The starting design is a 75-residue helical minibinder that lays its third and fourth helices against a response regulator receiver domain from Gaiella occulta.

Target sequence: MAARSGVTVLIAEDEELMRSFASRVLAEAGYAVVVAGDGVEALELLRERLDVVDLVLTDLDMPGMTGRELLQRVRELAPGLPVLLMSGYTSDGVDAEIAAAAPAAFIAKPFASGALTARVAELLASAGA

Starting binder sequence: MSERERRRARIERFVDEVFEVIRRNGDPETERIGERLARRHGMSSRQIRFLIKVYRRNGGSPETRQFLVDVFMAA

The site is a largely hydrophobic patch, formed by the target's helical residues Leu17, Met18 and Phe21 and a neighbouring loop carrying Lys109, Pro110 and Phe111. From helix 4 of the binder, Phe67 reaches between Met18 and that loop, while Asp70, Val71 and Ala74 gather around Phe21. From helix 3, Phe50 covers the target's Glu15, Leu17 and Met18, Gln47 leans on Leu17, and Asn58 meets Pro110. Two salt bridges complete the interface, running from the binder's Arg46 and Arg57 to the target's Glu16 and Asp61, respectively.

All the structures and binding outcomes here are computed predictions, and none has been measured. Each trial mutates the template, meaning the best design so far.

## Trial 1: V71T

The binder's Val71, on helix 4, rests against the target's Leu17 and Phe21. When introduced into this binder, V71T is predicted to impair binding severely. The variant cannot be placed on the target with confidence, and the template stands. Threonine has nearly the shape of valine, so the likely problem is polarity: a hydroxyl replaces a methyl between hydrophobic side chains that offer it no good hydrogen bond.

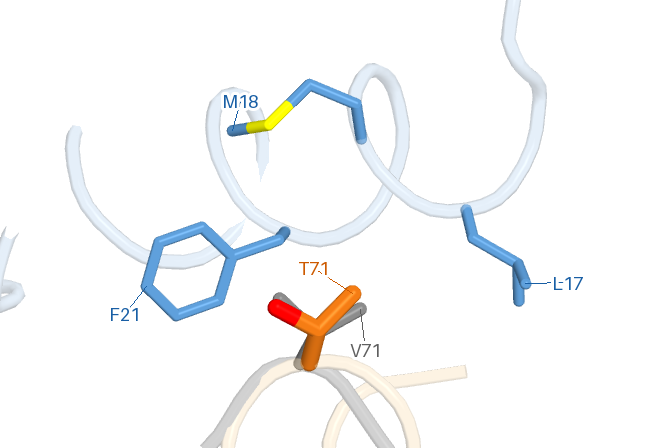
V71T is shown with the old side chain in gray, the new one in orange, and the target's Leu17, Met18 and Phe21 in blue. Throughout, dashed lines are the polar contacts of just the one model drawn; some don't hold up in repeat predictions, and the text doesn't count them.

## Trial 2: F67W and V71F

Two residues on helix 4 grow: Phe67, which contacts the target's Met18, Lys109, Pro110 and Phe111, and Val71, which contacts Leu17 and Phe21. Together, F67W and V71F leave the design a much weaker binder in the prediction, and neither is kept. No reliable binding mode emerges. Both positions remain hydrophobic, which suggests crowding, although either mutation could be responsible.

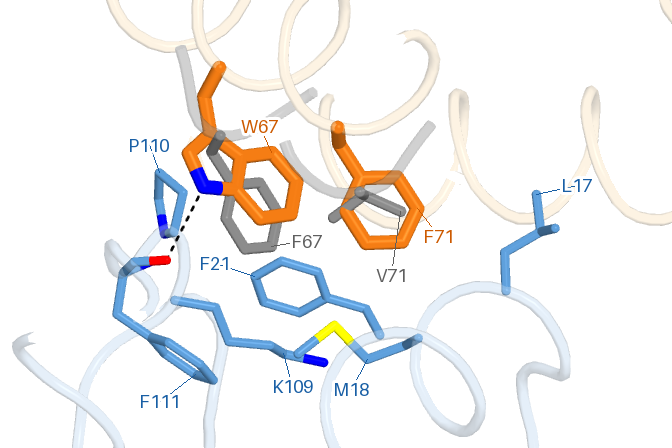
F67W and V71F appear with the target's Leu17, Met18, Phe21, Lys109, Pro110 and Phe111.

## Trial 3: A75V

Ala75, the binder's C-terminal residue, lies just beyond helix 4 and makes no consistent contact with the target. Relative to the template, A75V is predicted to bind about the same, so alanine stays. The valine only grazes the target's Leu17, and probably buries too little surface at this end of the chain to matter.

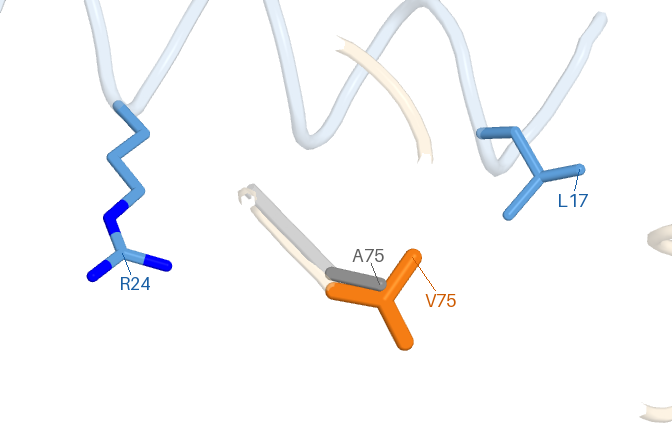
A75V is shown with the target's Leu17 and Arg24.

## Trial 4: A74N and A75R

The binder's Ala74 sits against the target's Phe21 and hydrogen-bonds to Arg24 through its backbone, while Ala75 has no settled partner. Were the binder to take on A74N and A75R, the expected result would be weaker binding, so the pair is dropped.

Asn74 lies against Phe21 and Arg24 but lacks the backbone hydrogen bond. Arg75 reaches the target's Leu17, and the binder's Arg46 loses its own contact with that leucine. The larger side chains may shift the binder enough to cost more than they add.

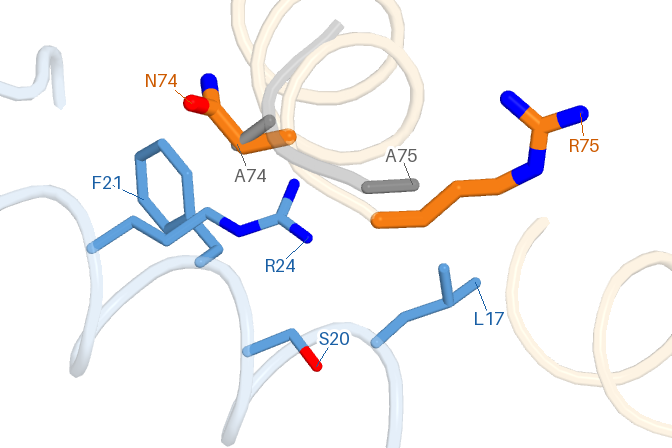
A74N and A75R are drawn with the target's Leu17, Ser20, Phe21 and Arg24.

## Trial 5: Q47E

Gln47, on the binder's helix 3, leans on the target's Leu17, and glutamate keeps its shape while adding a negative charge. Against the target, the Q47E variant is predicted to perform better than the template, and it becomes the new template.

Glu47 leans on the same leucine and finds no salt bridge to the target, so the contacts do not explain the gain. One possibility is that an acid helps stabilize this arginine-rich helix.

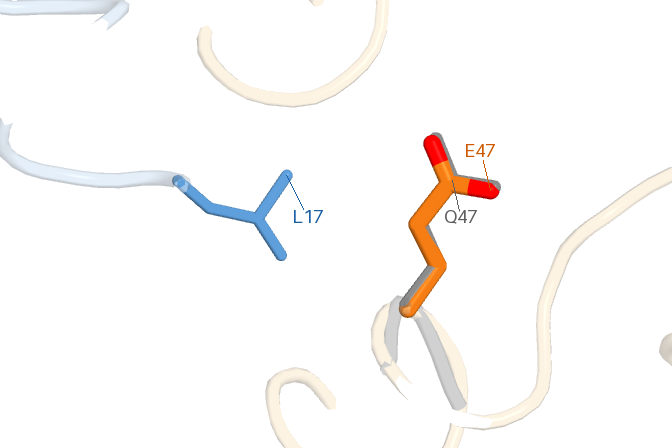
Q47E appears beside the target's Leu17.

## Trial 6: F67M

This mutation puts a flexible chain in place of the binder ring that spans the target's Met18, Lys109, Pro110 and Phe111. The predicted affinity with F67M is a decline from the template, and phenylalanine stays. Of those partners, Met67 holds only Pro110. It seems that a slender hydrophobic side chain cannot cover the target's helix and loop together as the broad ring does.

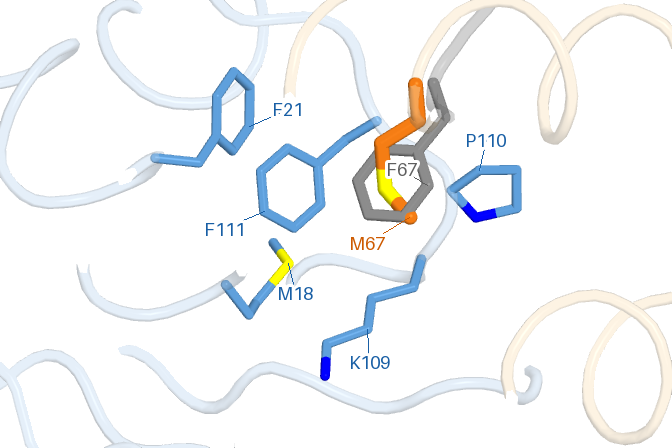
F67M is shown among the target's Met18, Phe21, Lys109, Pro110 and Phe111.

## Trial 7: R57A and F67A

In the template, Arg57 on helix 3 pairs with the target's Asp61 and lies against Tyr89, while Phe67 joins Met18 to the Pro110 loop. Introduced together, R57A and F67A sharply impair modelled binding and are discarded. The variant has no convincing position on the target. Losing the ring probably leaves a hydrophobic gap, but a salt bridge goes at the same time, and the two effects cannot be separated here.

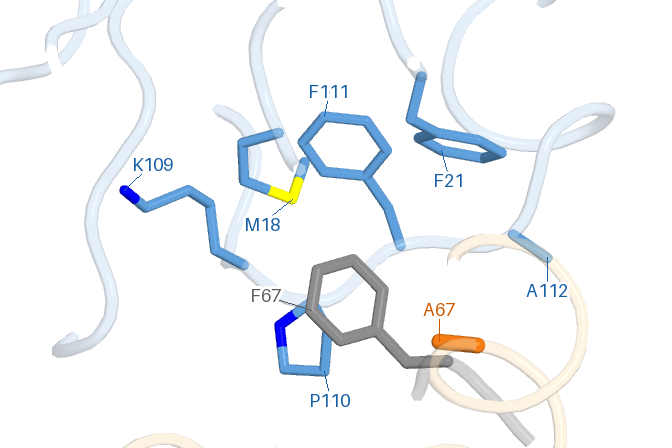
F67A is drawn with the target's Met18, Phe21 and Lys109 through Ala112.

## Trial 8: R57I and F67E

Here isoleucine replaces the binder's partner for Asp61 and Tyr89, and glutamate replaces its ring between Met18 and the Pro110 loop. R57I with F67E leaves a far weaker predicted binder, and the template is unchanged. With no trustworthy complex, there are no new contacts to inspect. Burying a carboxylate among nonpolar groups is likely to be costly even with the target's Lys109 nearby, though R57I may also contribute.

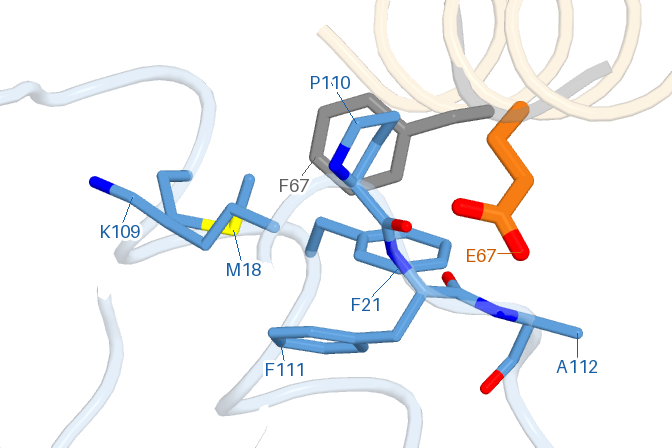
F67E appears with the target's Met18, Phe21 and Lys109 through Ala112.

## Trial 9: F67G

Glycine removes the side chain of the binder's Phe67 from its place against the target's Met18 and Pro110 loop, with Arg57 left intact. Relative to the template, F67G is expected to bind far worse, and it is set aside. The binder's placement again becomes uncertain. A change at position 67 is therefore enough by itself, probably because the packing vanishes, and perhaps also because glycine loosens helix 4.

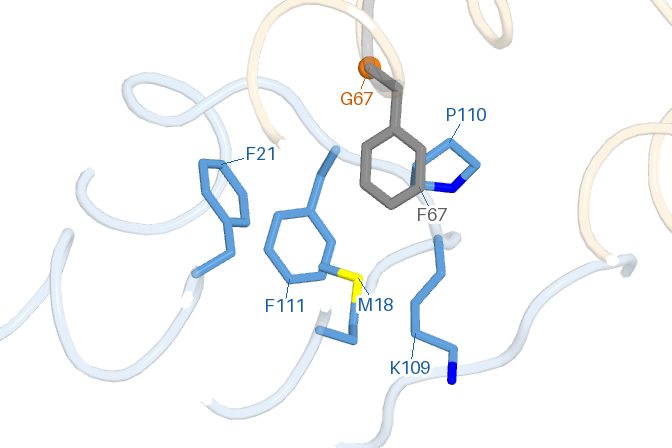
F67G is shown with the target's Met18, Phe21, Lys109, Pro110 and Phe111.

## Trial 10: R46Q and E47I

Arg46 and Glu47, neighbours on the binder's helix 3, both contact the target's Leu17, and Arg46 also forms the salt bridge to Glu16. Were the binder to adopt R46Q and E47I, the predicted result would be a loss of affinity, so both charged residues stay.

Ile47 still lies against Leu17, but Gln46 merely brushes Glu16. The missing salt bridge is a plausible cause, although the pair also removes the glutamate that helped earlier.

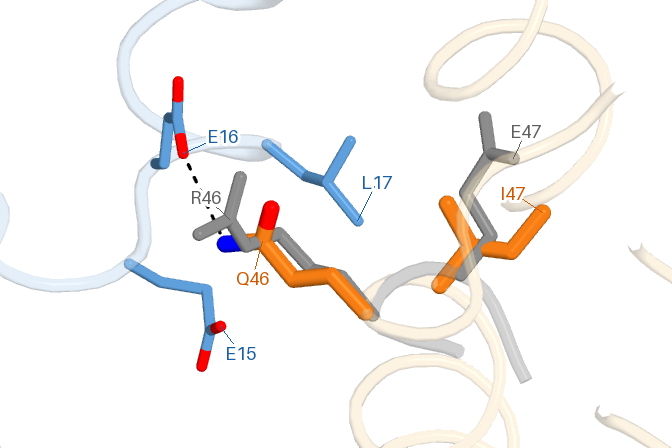
R46Q and E47I appear with the target's Glu15, Glu16 and Leu17.

## Trial 11: F72Y and A75I

Both binder positions are peripheral in the template: Phe72 on helix 4 skims the target's Leu17, and Ala75 now lightly touches Leu17 and Arg24. Against the target, the variant with F72Y and A75I performs worse in the computation, and it is not taken forward.

Tyr72 remains marginal, while Ile75 settles onto the target's Leu17 and Ser20. Meanwhile the binder's Phe50 loses Met18 and its Val71 loses Leu17. As in trial 4, new packing at the tail may come at the expense of contacts further in.

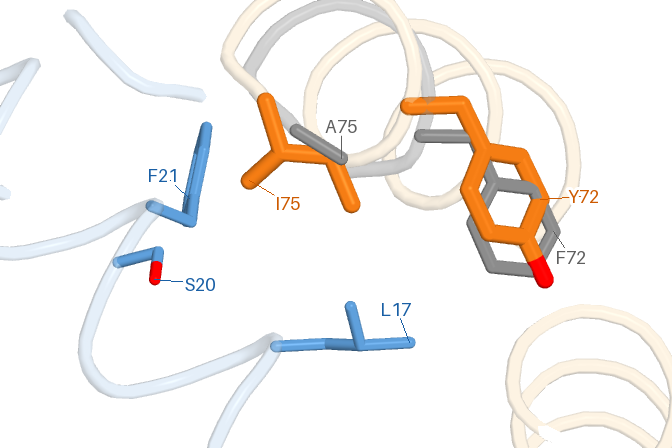
F72Y and A75I are drawn with the target's Leu17, Ser20 and Phe21.

## Trial 12: F67L

Leucine offers a branched aliphatic group where the binder's Phe67 meets the target's Met18, Lys109, Pro110 and Phe111. The computed affinity with F67L is a steep decline from the template, which keeps its phenylalanine.

Leu67 contacts only Phe21 and Pro110. Helix 3 suffers too, as the binder's Phe50 parts from Met18 and its Asn58 from Pro110. Taken with the methionine result, this suggests that the ring's reach and flat shape help seat both helices.

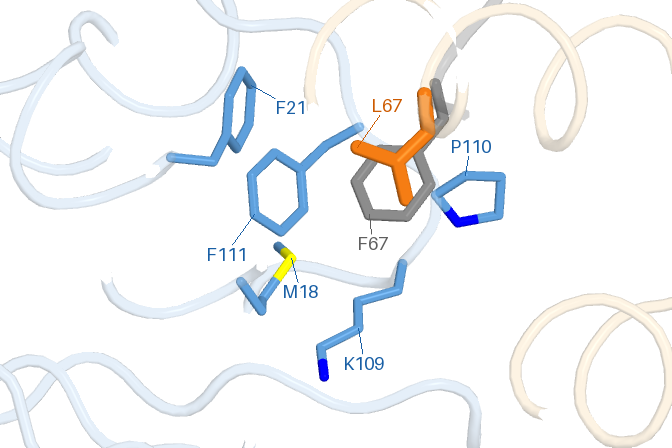
F67L appears among the target's Met18, Phe21, Lys109, Pro110 and Phe111.

## Trial 13: M73A

Met73, on the binder's helix 4, has only a glancing contact with the target's Arg24. When introduced, M73A has no appreciable effect on predicted binding, and the template stays as it is. Ala73 keeps that light contact, and the binder's Phe72 comes to rest on the target's Leu17. The methionine side chain apparently contributes little to the interface.

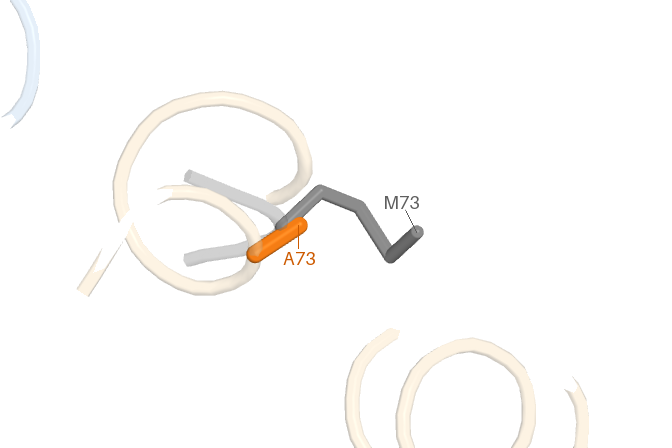
M73A is shown alone, with no target residue near enough to draw.

## Trial 14: R40K and R57E

Arg40, on the binder's helix 2, has no persistent target contact, whereas Arg57 pairs with the target's Asp61 and lies against Tyr89. R40K and R57E leave the design a stronger predicted binder, and both join Q47E in the template.

Lys40 remains out of steady contact, and Glu57 gives up the salt bridge and only grazes Tyr89. Those changes hardly explain a gain. The binder's Arg46 does add packing against the target's Glu16, so helix 3 may have settled more favorably. Neither mutation can take sole credit, but the bridge to Asp61 appears dispensable.

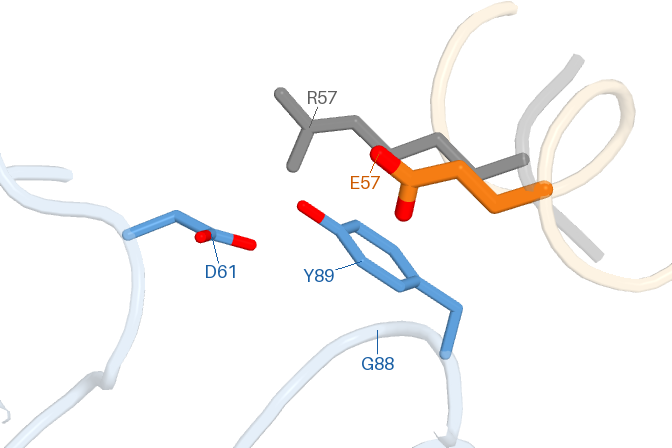
R57E is drawn with the target's Asp61, Gly88 and Tyr89.

## Trial 15: N58L

Asn58, on the binder's helix 3, holds a polar amide against the target's Pro110. Relative to the template, N58L is predicted to bind better, and it is carried forward.

Leu58 keeps Pro110 and also reaches the target's Gly88 and Lys109. A proline ring, a glycine and the aliphatic stem of a lysine plausibly suit leucine better than an amide that must shed water to pack there. The gain comes despite the loss of a backbone hydrogen bond that the previous template made from Met73 to the target's Arg24.

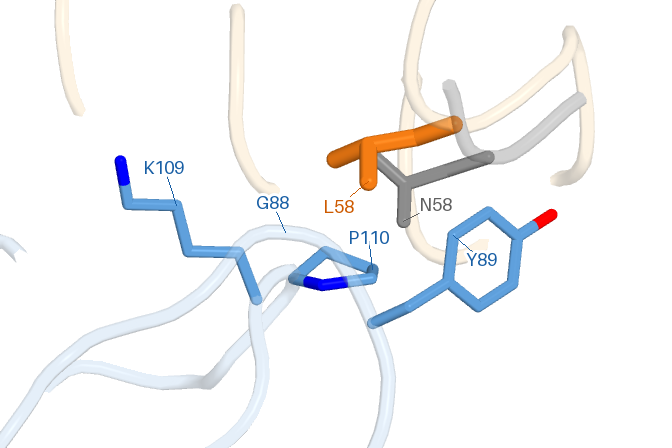
N58L appears with the target's Gly88, Tyr89, Lys109 and Pro110.

## Trial 16: R46W and V71E

The binder's Arg46 lies along the target's Glu16 and Leu17, forming a salt bridge with the former, and its Val71 nestles against Leu17 and Phe21. Were the binder to take on R46W and V71E, the expected result would be a large loss of binding, so the template is retained.

No dependable complex is predicted. A charge at position 71 probably suits this spot no better than threonine's hydroxyl does, but tryptophan also removes the salt bridge, and the blame may be shared.

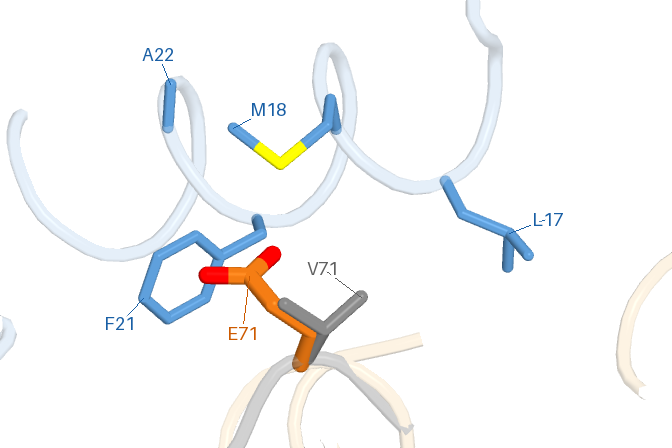
V71E is shown with the variant laid onto the template's pose, beside the target's Leu17, Met18, Phe21 and Ala22.

## The resulting design

The best design overall is the one from trial 15, carrying R40K, Q47E, R57E and N58L. It is predicted to bind far better than the starting design, with a confidently modelled interface.

Final binder sequence: MSERERRRARIERFVDEVFEVIRRNGDPETERIGERLARKHGMSSREIRFLIKVYRELGGSPETRQFLVDVFMAA

Two pairs of like charges remain close together: the binder's Glu57 and the target's Asp61, and the binder's Arg4 and the target's Arg24. Whether relieving them would help this design is untested.

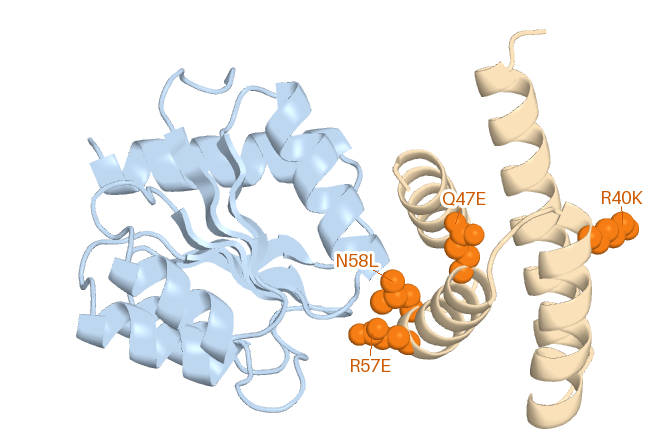
The whole final complex is shown with the target in pale blue, the binder in pale orange, and the side chains that differ from the start as orange spheres.

## What this target wants

The predictions favor closely fitted hydrophobic side chains over the target's Leu17, Met18, Phe21 and Pro110 loop. At binder position 67 they favor phenylalanine, for which methionine, leucine and glycine are each inadequate. At 71 they favor a small nonpolar residue, with valine far ahead of threonine, and at 58 a leucine that extends the packing toward the target's Gly88 and Lys109. The binder's Phe50 and Asp70 also line the interface, though neither is varied.

Around this core, the predictions favor glutamate at binder position 47 and, on the evidence of paired mutations, an arginine at 46 facing the target's Glu16 and an alanine at 74 beside Phe21. Position 57 does not need its salt bridge. They argue against polar or charged groups in the hydrophobic core, against enlarging positions 67 and 71 together, and against adding bulk at the C-terminus, where new contacts bring no predicted gain.